Stepwise substitutions in a nanobody against EngB

The target was the probable GTP-binding protein EngB from Thermotoga maritima.

Target sequence: MIIRDVELVKVARTPGDYPPPLKGEVAFVGRSNVGKSSLLNALFNRKIAFVSKTPGKTRSINFYLVNSKYYFVDLPGYGYAKVSKKERMLWKRLVEDYFKNRWSLQMVFLLVDGRIPPQDSDLMMVEWMKSLNIPFTIVLTKMDKVKMSERAKKLEEHRKVFSKYGEYTIIPTSSVTGEGISELLDLISTLLKEN

Starting nanobody, numbered sequentially along the chain: ELQLVESGGGLVQAGGSLTVSCAASGDTSRIFTTGWSRQAPGKERELVAEIYSTGRLIYADTVKGRFTISRDNAKNTLYLQMNSLKPEDTAMYYCAAFLIRRGEPLIRHWGQGTQVTVSG

Co-folded model of the target and the binder:
């Protein structure tokens, strides 16, 4: 997929705020600090996605219109330690409402830090998406911080942890080097083709 | 439906070479990755090598520098060239692919496997 145009068209807090569905959409989710905005900007090849000034405070879902045809959806981050129980429940409700009300969603990209083992909140997210029958793919971020000779080992370590939940493909990426960006864009292009 | 058929397994002496093949038929246009895994007796399957739709390659550390994955898109055939074979490489070798389907998880498809036995 070649991304020619990108525009933030909606900042949604409730299902009533969602833009009209189009040809299809993909969503991005992960722990706060996983590098989600950096990855989105690498996919877009421009600086349009932003990091929240108050990490872990769940406020909205951002809809990016891509090539006037598709949405890339930026879901709020999870797992920030300084977030109250109330704020975690608001986050859960916001994301659950999106999953239940957005029939045009084709795939969720779960971003996981490739430098470290999957965190408990990442595993809980996997279990939750499975329970809701939400299609997802695991994306390892920050792979530029892992020696090239060790990247297959890191990938296998993550694969072993996630394998107890299912046979998931895992895509290693870096927003710094561009590793995995063409693979993600190819996958998204195939997912969003009409039949 | 996607079908994967492995071939080329057999008996080979330690230090020798062998190429295994995987012929794909059916809906090959939706393959995101394809690759090889192996299972030795009493052990779990492990990844050997993987190739993405973009041509990007990943190898297990245990085979890096000795094994080469490649594909012939015209023949829909995946290859694993295995050099400097060791008795520890003895396993059933499985071809696998992940398919892309709208609104579904990526599903892994397996072939039936081909046996590679390294003696000596």
């Amino acid at each position: 997929m070649i991304i020619r145009d990108v525009e933030l068209v909606k900042v949604a807090r409730t299902p009533g705020d969602y833009p009209p569905p189009l040809k299809g959409e993909v969503a991005f989710v992960g722990r706060s600090n996983v590098g989600k905005s950096s990855l989105l900007n690498a996919l877009f090849n421009r600086k349009i996605a932003f990091v929240s000034k108050t990490p872990g405070k769940t406020r909205s879902i951002n809809f990016y219109l891509v090539n006037s045809k598709y949405y890339f959806v930026d879901l709020p981050g999870y797992g920030y330690a300084k977030v109250s129980k109330k704020e975690r429940m608001l986050w859960k409700r916001l994301v659950e409402d999106y999953f239940k009300n957005r029939w045009s969603l084709q795939m969720v990209f779960l971003l996981v830090d490739g430098r470290i083992p999957p965190q408990d909140s990442d595993l809980m997210m996997v279990e939750w998406m499975k329970s809701l029958n939400i299609p997802f793919t695991i994306v390892l971020t920050k792979m530029d911080k892992v020696k090239m000779s060790e990247r297959a080992k890191k990938l296998e370590e993550h694969r072993k942890v996630f394998s107890k939940y299912g046979e998931y493909t895992i895509i290693p990426t870096s927003s710094v080097t561009g590793e995995g960006i063409s693979e993600l864009l190819d996958l998204i292009s195939t997912l969003l083709k009409e039949n | 439906e996607l079908q994967l058929v492995e071939s080329g397994g057999g008996l080979v002496q330690a230090g020798g070479s062998l190429t295994v093949s995987c012929a794909a038929s059916g809906d090959t246009s939706r393959i995101f990755t394809t690759g090889w895994s192996r299972q030795a007796p009493g052990k779990e399957r492990e990844l050997v090598a993987e190739i993405y739709s973009t041509g990007r390659l990943i190898y297990a550390d245990t085979v890096k520098g000795r094994f080469t994955i490649s594909r012939d898109n015209a023949k829909n055939t995946l290859y694993l060239q295995m050099n400097s074979l060791k008795p520890e490489d003895t396993a059933m070798y499985y071809c696998a692919a992940f398919l892309i389907r709208r609104g579904e998880p990526l599903i892994r498809h397996w072939g039936q496997g081909t046996q590679v036995t390294v003696s000596g």

Every structure and effect described here came from computational prediction, and none was confirmed by experiment.

In the first trial, incorporating F98->Q in CDR3 was predicted to leave affinity about the same. The phenylalanine had rested against target E167, Y168 and T169, whereas glutamine touched only T169 and formed a hydrogen bond with it. That bond, along with a new salt bridge from binder R30 to target E194, may have offset the lost packing. The starting design remained the parent sequence, the best so far and the basis for further substitutions.

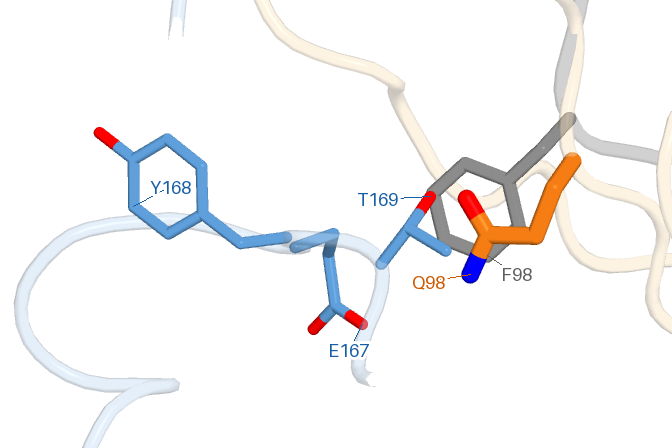
F98->Q beside target E167, Y168 and T169, with the old side chain gray, the new one orange and target residues blue. Dashes in these pictures mark polar contacts in a single prediction; only those that persist from model to model count as bonds in the text.

In trial 2, L57->I in CDR2 made the nanobody bind better in the prediction. Neither isomer made steady contact with the target, and binder R102 lost a hydrogen bond to target Q106, so the contacts did not explain the gain. I57 joined the parent sequence.

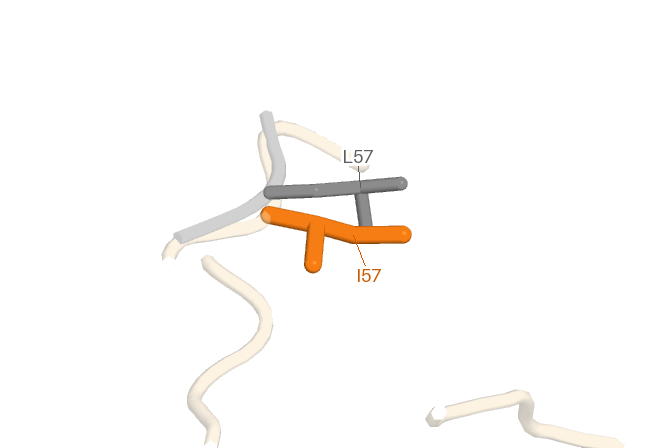
L57->I, with no target residue near enough to be drawn.

Taken together, Y52->F and R56->S in CDR2 and F98->Y in CDR3 appeared to disfavor modelled binding in trial 3. F52 could not keep the tyrosine's hydrogen bond to the backbone of target I170. S56 hydrogen-bonded to target E183 but gave up the arginine's hold on P172 and its salt bridges to E179 and E183. Y98 kept the ring's packing and added a bond to the backbone of target Y168. The trial could not separate these effects, and all three substitutions were dropped.

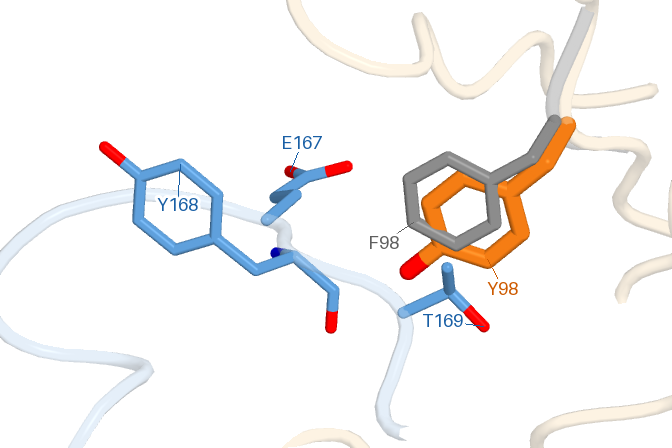
F98->Y with target E167, Y168 and T169.

When the binder acquired R30->W in CDR1, Y52->K in CDR2 and G103->F in CDR3 in trial 4, the complex was predicted to be far less stable. R30 and Y52 had hydrogen-bonded to the target backbone at T190 and I170, and the backbone of G103 to target Q106. The variant could not be placed reliably on the target, leaving its contacts and the cause of the loss unknown. It was discarded.

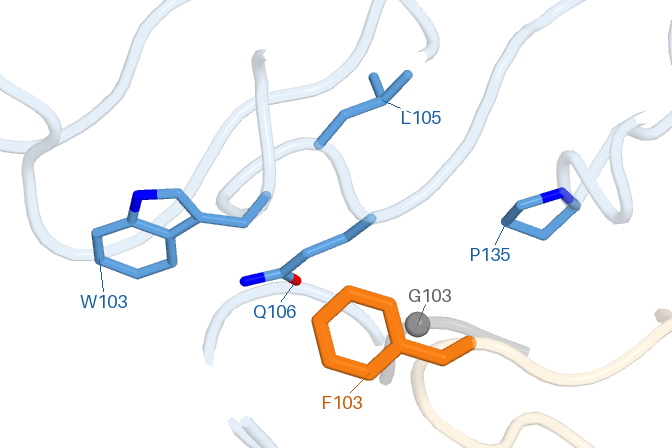
G103->F with target W103, L105, Q106 and P135.

Incorporating R56->L in trial 5 reduced predicted affinity. Leucine lay against target R151, L155 and P172 but had no charge to pair with E179 and E183. The nanobody shifted, and its Y52 and S53 lost their hydrogen bonds to target I170 and D186. This suggested that arginine helped to position CDR2, and the parent sequence kept it.

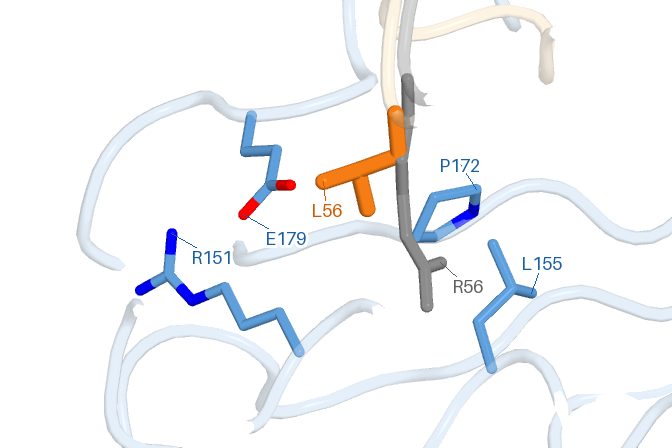
R56->L with target R151, L155, P172 and E179, the old binder overlaid on the new pose.

In trial 6, P105->T in CDR3 made the nanobody a better predicted binder. Proline had leaned on target P135. Threonine instead hydrogen-bonded to the backbone of target F136 and packed against Y168, while binder Y52 gained contact with target I171. A small side chain with a hydroxyl probably suited this stretch of accessible backbone. T105 was carried forward alongside I57.

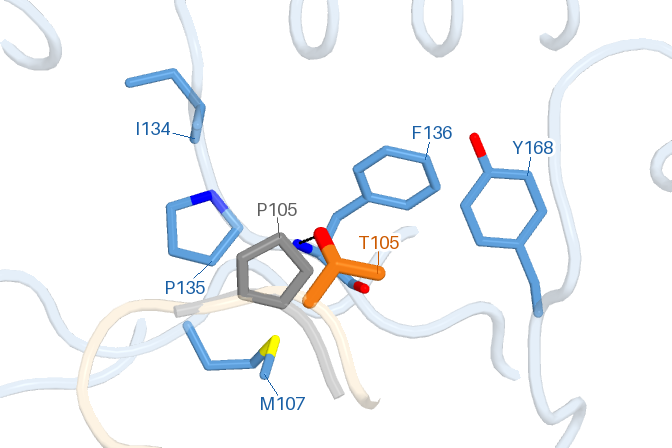
P105->T with target M107, I134, P135, F136 and Y168.

As a group, R56->N, R102->P and the reversion T105->P appeared to disfavor computed binding strongly in trial 7. N56 hydrogen-bonded to target E183 but made no salt bridges. In CDR3, P102 only grazed target Q106, where arginine had packed, and P105 returned to target P135 without the bond to F136. Undoing the previous gain probably contributed, though its share was unknown. None of these was retained.

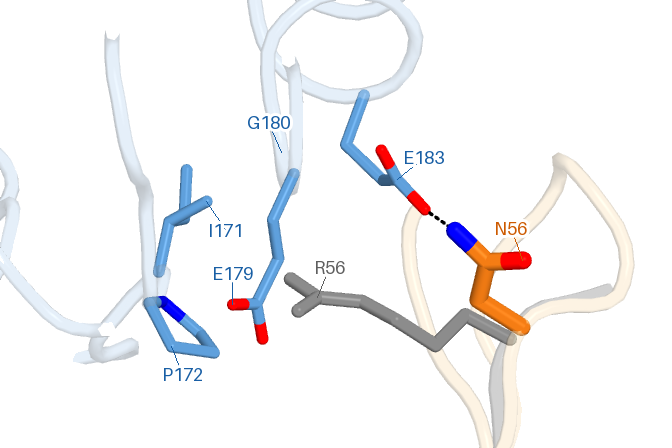
R56->N with target I171, P172, E179, G180 and E183.

With L106->H in CDR3, the complex in trial 8 was expected to be less stable. Leucine had packed against target T169 and L187, whereas histidine merely brushed E167, Y168 and T169. The polar ring seemed a poor replacement for an aliphatic side chain facing a target leucine, and L106 stayed.

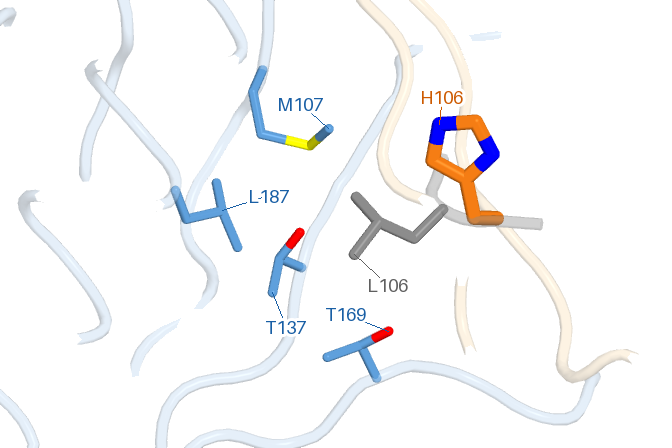
L106->H with target M107, T137, T169 and L187.

Incorporating R56->Y in trial 9 lowered computed affinity. Tyrosine still lay against target P172 and E183 and hydrogen-bonded to E179, but the salt bridges and the bond to the P172 backbone disappeared. Binder F32 and Y52 also lost packing against target E183 and I171, respectively. Either the missing charge or the disturbed neighbors could have been responsible, and the parent sequence was unchanged.

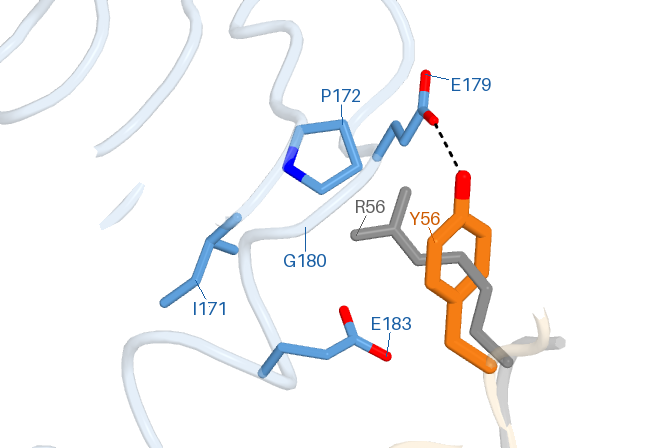
R56->Y with target I171, P172, E179, G180 and E183.

In trial 10, S53->K in CDR2 made little difference to predicted binding. Serine had hydrogen-bonded to target D186, while lysine made only glancing contact with D186 and T190. The serine's bond therefore seemed dispensable, and placing a positive charge near an aspartate did not guarantee a salt bridge. The substitution was not kept.

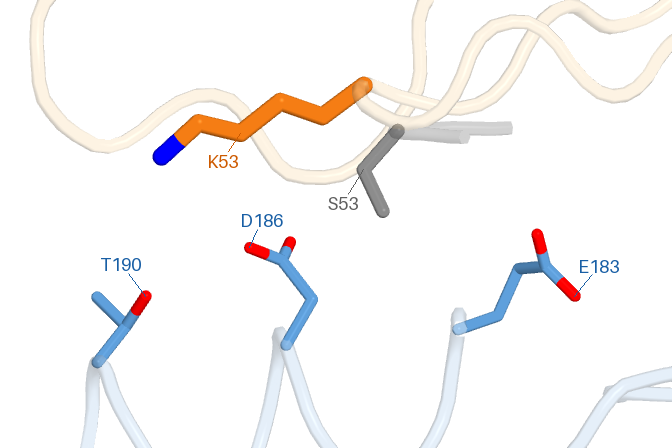
S53->K with target E183, D186 and T190.

Taken on its own in trial 11, F98->Y appeared neutral for modelled binding. Tyrosine stayed against target Y168 and T169 but no longer packed against E167. Together with the glutamine result, this suggested a tolerant position, where every side chain tried kept contact with target T169. The parent sequence retained F98.

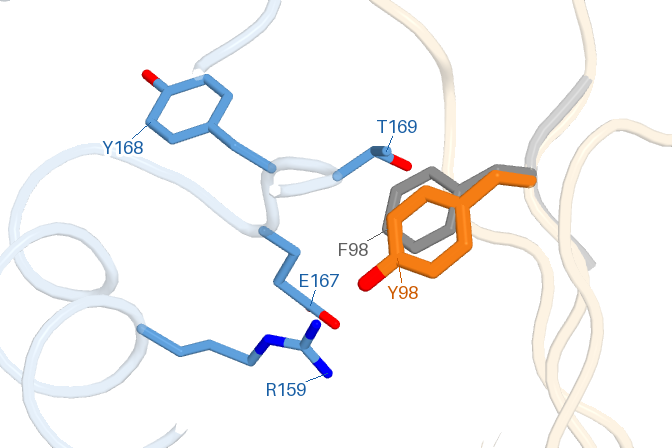
F98->Y with target R159, E167, Y168 and T169.

After the binder acquired R30->T in trial 12, the complex was predicted to be about as stable as before. In the parent sequence this CDR1 arginine only skimmed target T190, and threonine made no steady contact. There was apparently little to lose, and R30 was left in place.

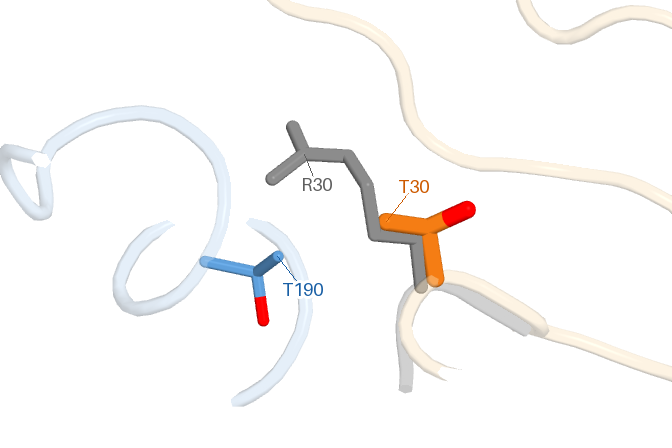
R30->T with target T190.

Incorporating T105->R in trial 13 sharply reduced predicted affinity. Arginine kept the packing against target Y168 but lost the hydrogen bond to the F136 backbone. Binder Y52, R56 and I58 also lost some packing in CDR2. The long, charged side chain may have fitted poorly enough to unsettle the wider interface, and T105 remained.

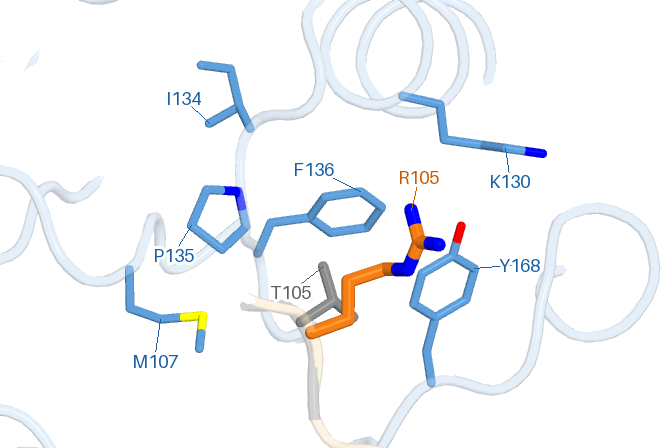
T105->R with target M107, K130, I134, P135, F136 and Y168.

In trial 14, Y52->F alone made the nanobody bind better in the model. The ring stayed against target I171 and E183, the hydrogen bond to the I170 backbone vanished, and binder framework residue L47 gained contact with target R159. Burying a hydroxyl costs its interactions with water, and this one may not have repaid that cost. F52 entered the parent sequence, although it had been part of a losing combination in trial 3.

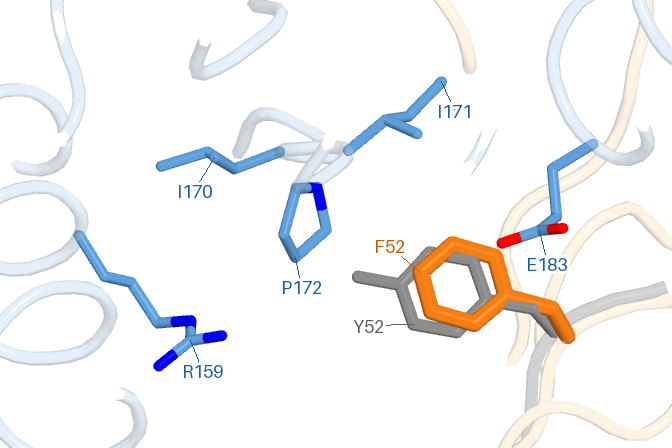
Y52->F with target R159, I170, I171, P172 and E183.

Tested by itself in trial 15, R56->S appeared to disfavor predicted binding. Serine again hydrogen-bonded to target E183 but lost the contacts with P172 and the salt bridges to E179 and E183. It was probably too short to span this patch, which also made it a plausible cause of the loss in trial 3. R56 was retained.

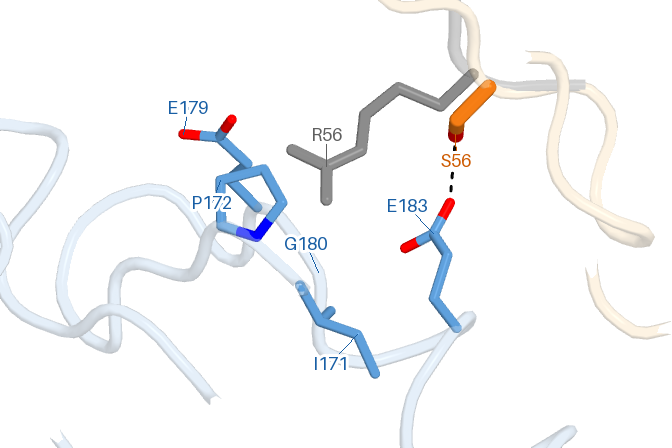
R56->S with target I171, P172, E179, G180 and E183.

With I100->L in CDR3, the complex in trial 16 was computed to be far less stable. Both isomers packed against target L187, T190 and L191, so the local contacts did not explain so large a drop. Elsewhere, binder R56 and F98 lost packing against target P172 and E167, hinting that the different branching altered how the nanobody sat. The parent sequence kept I100.

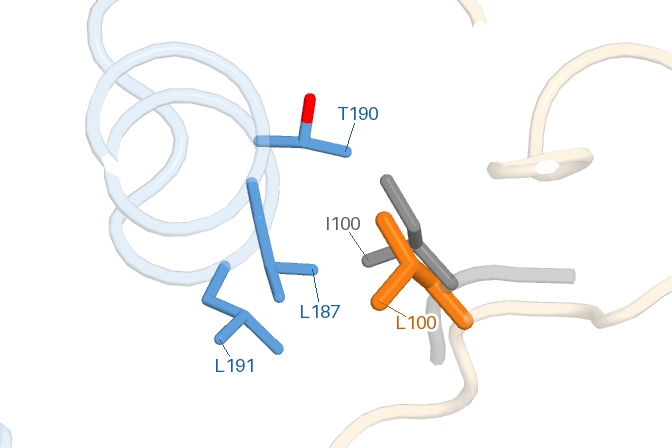
I100->L with target L187, T190 and L191.

Incorporating R56->Y again in trial 17, now alongside F52, left predicted affinity about the same. Tyrosine packed against target P172, E179 and E183 and hydrogen-bonded to E179, which may have made up for the lost salt bridges. The same substitution had been unfavorable alongside Y52, so its effect seemed to depend on that neighbor. It was not adopted.

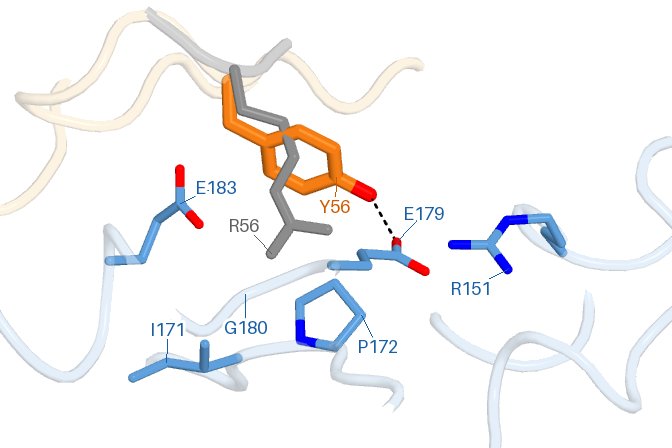
R56->Y with target R151, I171, P172, E179, G180 and E183.

In trial 18, S53->R, R56->K and I57->A in CDR2 together made the nanobody a slightly better predicted binder. Where serine had by now only grazed target D186, R53 formed a salt bridge with it and a hydrogen bond to T190. K56 kept the packing against target P172 and E183 and the salt bridge to E179, but lost the E183 bridge and the P172 backbone bond, and sat near the like-charged target R151. A57, like isoleucine, made no steady contact. No substitution could be credited separately, and all three were kept.

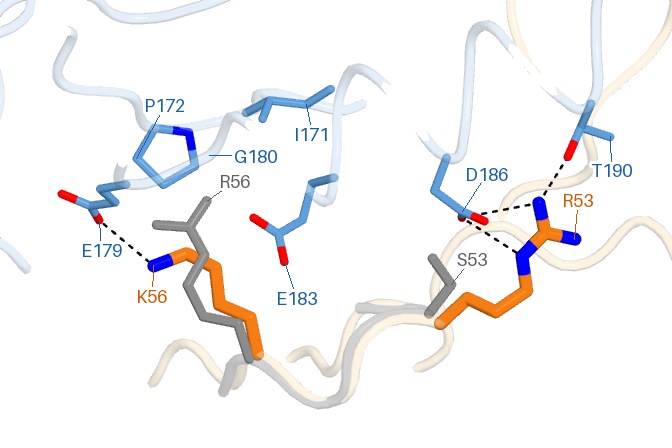
R56->K and S53->R with target P172, E179, E183, D186 and T190 among the residues drawn.

That design was the best overall, differing from the start by Y52->F, S53->R, R56->K, L57->A and P105->T. It was predicted to bind far better than the starting nanobody, and its interface was modelled with confidence.

Final sequence: ELQLVESGGGLVQAGGSLTVSCAASGDTSRIFTTGWSRQAPGKERELVAEIFRTGKAIYADTVKGRFTISRDNAKNTLYLQMNSLKPEDTAMYYCAAFLIRRGETLIRHWGQGTQVTVSG

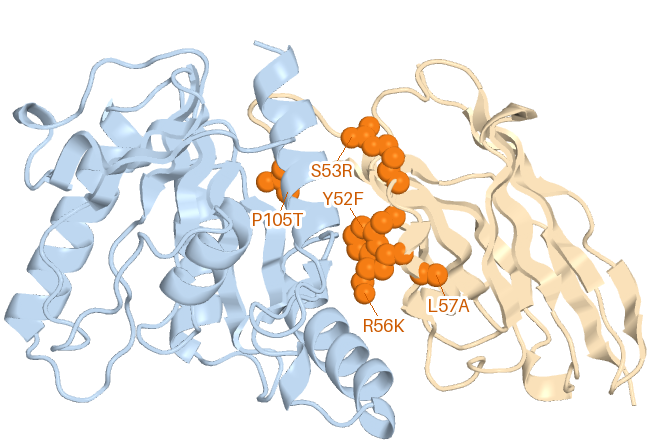
The whole final complex, with the target pale blue, the binder pale orange and side chains that differ from the start as orange spheres.

The predictions favored a binder that laid hydrophobic side chains across the target strand bearing I171 and the helix bearing L187, T190 and L191. Binder F32, F52, I100 and L106 supplied this packing, although F32 was never varied. Phenylalanine was preferred to tyrosine at position 52, leucine to histidine at 106, and isoleucine, strongly, to leucine at 100. Binder position 105 did best with threonine, which could hydrogen-bond to the backbone of target F136.

Facing the acidic target residues E179, E183 and D186, the predictions favored long side chains with charged or polar tips. Binder position 56 accommodated arginine, tyrosine only alongside F52, and lysine in combination with R53 and A57, while the unvaried T54 hydrogen-bonded to target E183. Binder positions 30 and 98 tolerated the single substitutions tried, and position 57 mattered without steady target contact. The predicted choices to avoid were serine or leucine at 56, histidine at 106 and, above all, leucine at 100 or arginine at 105.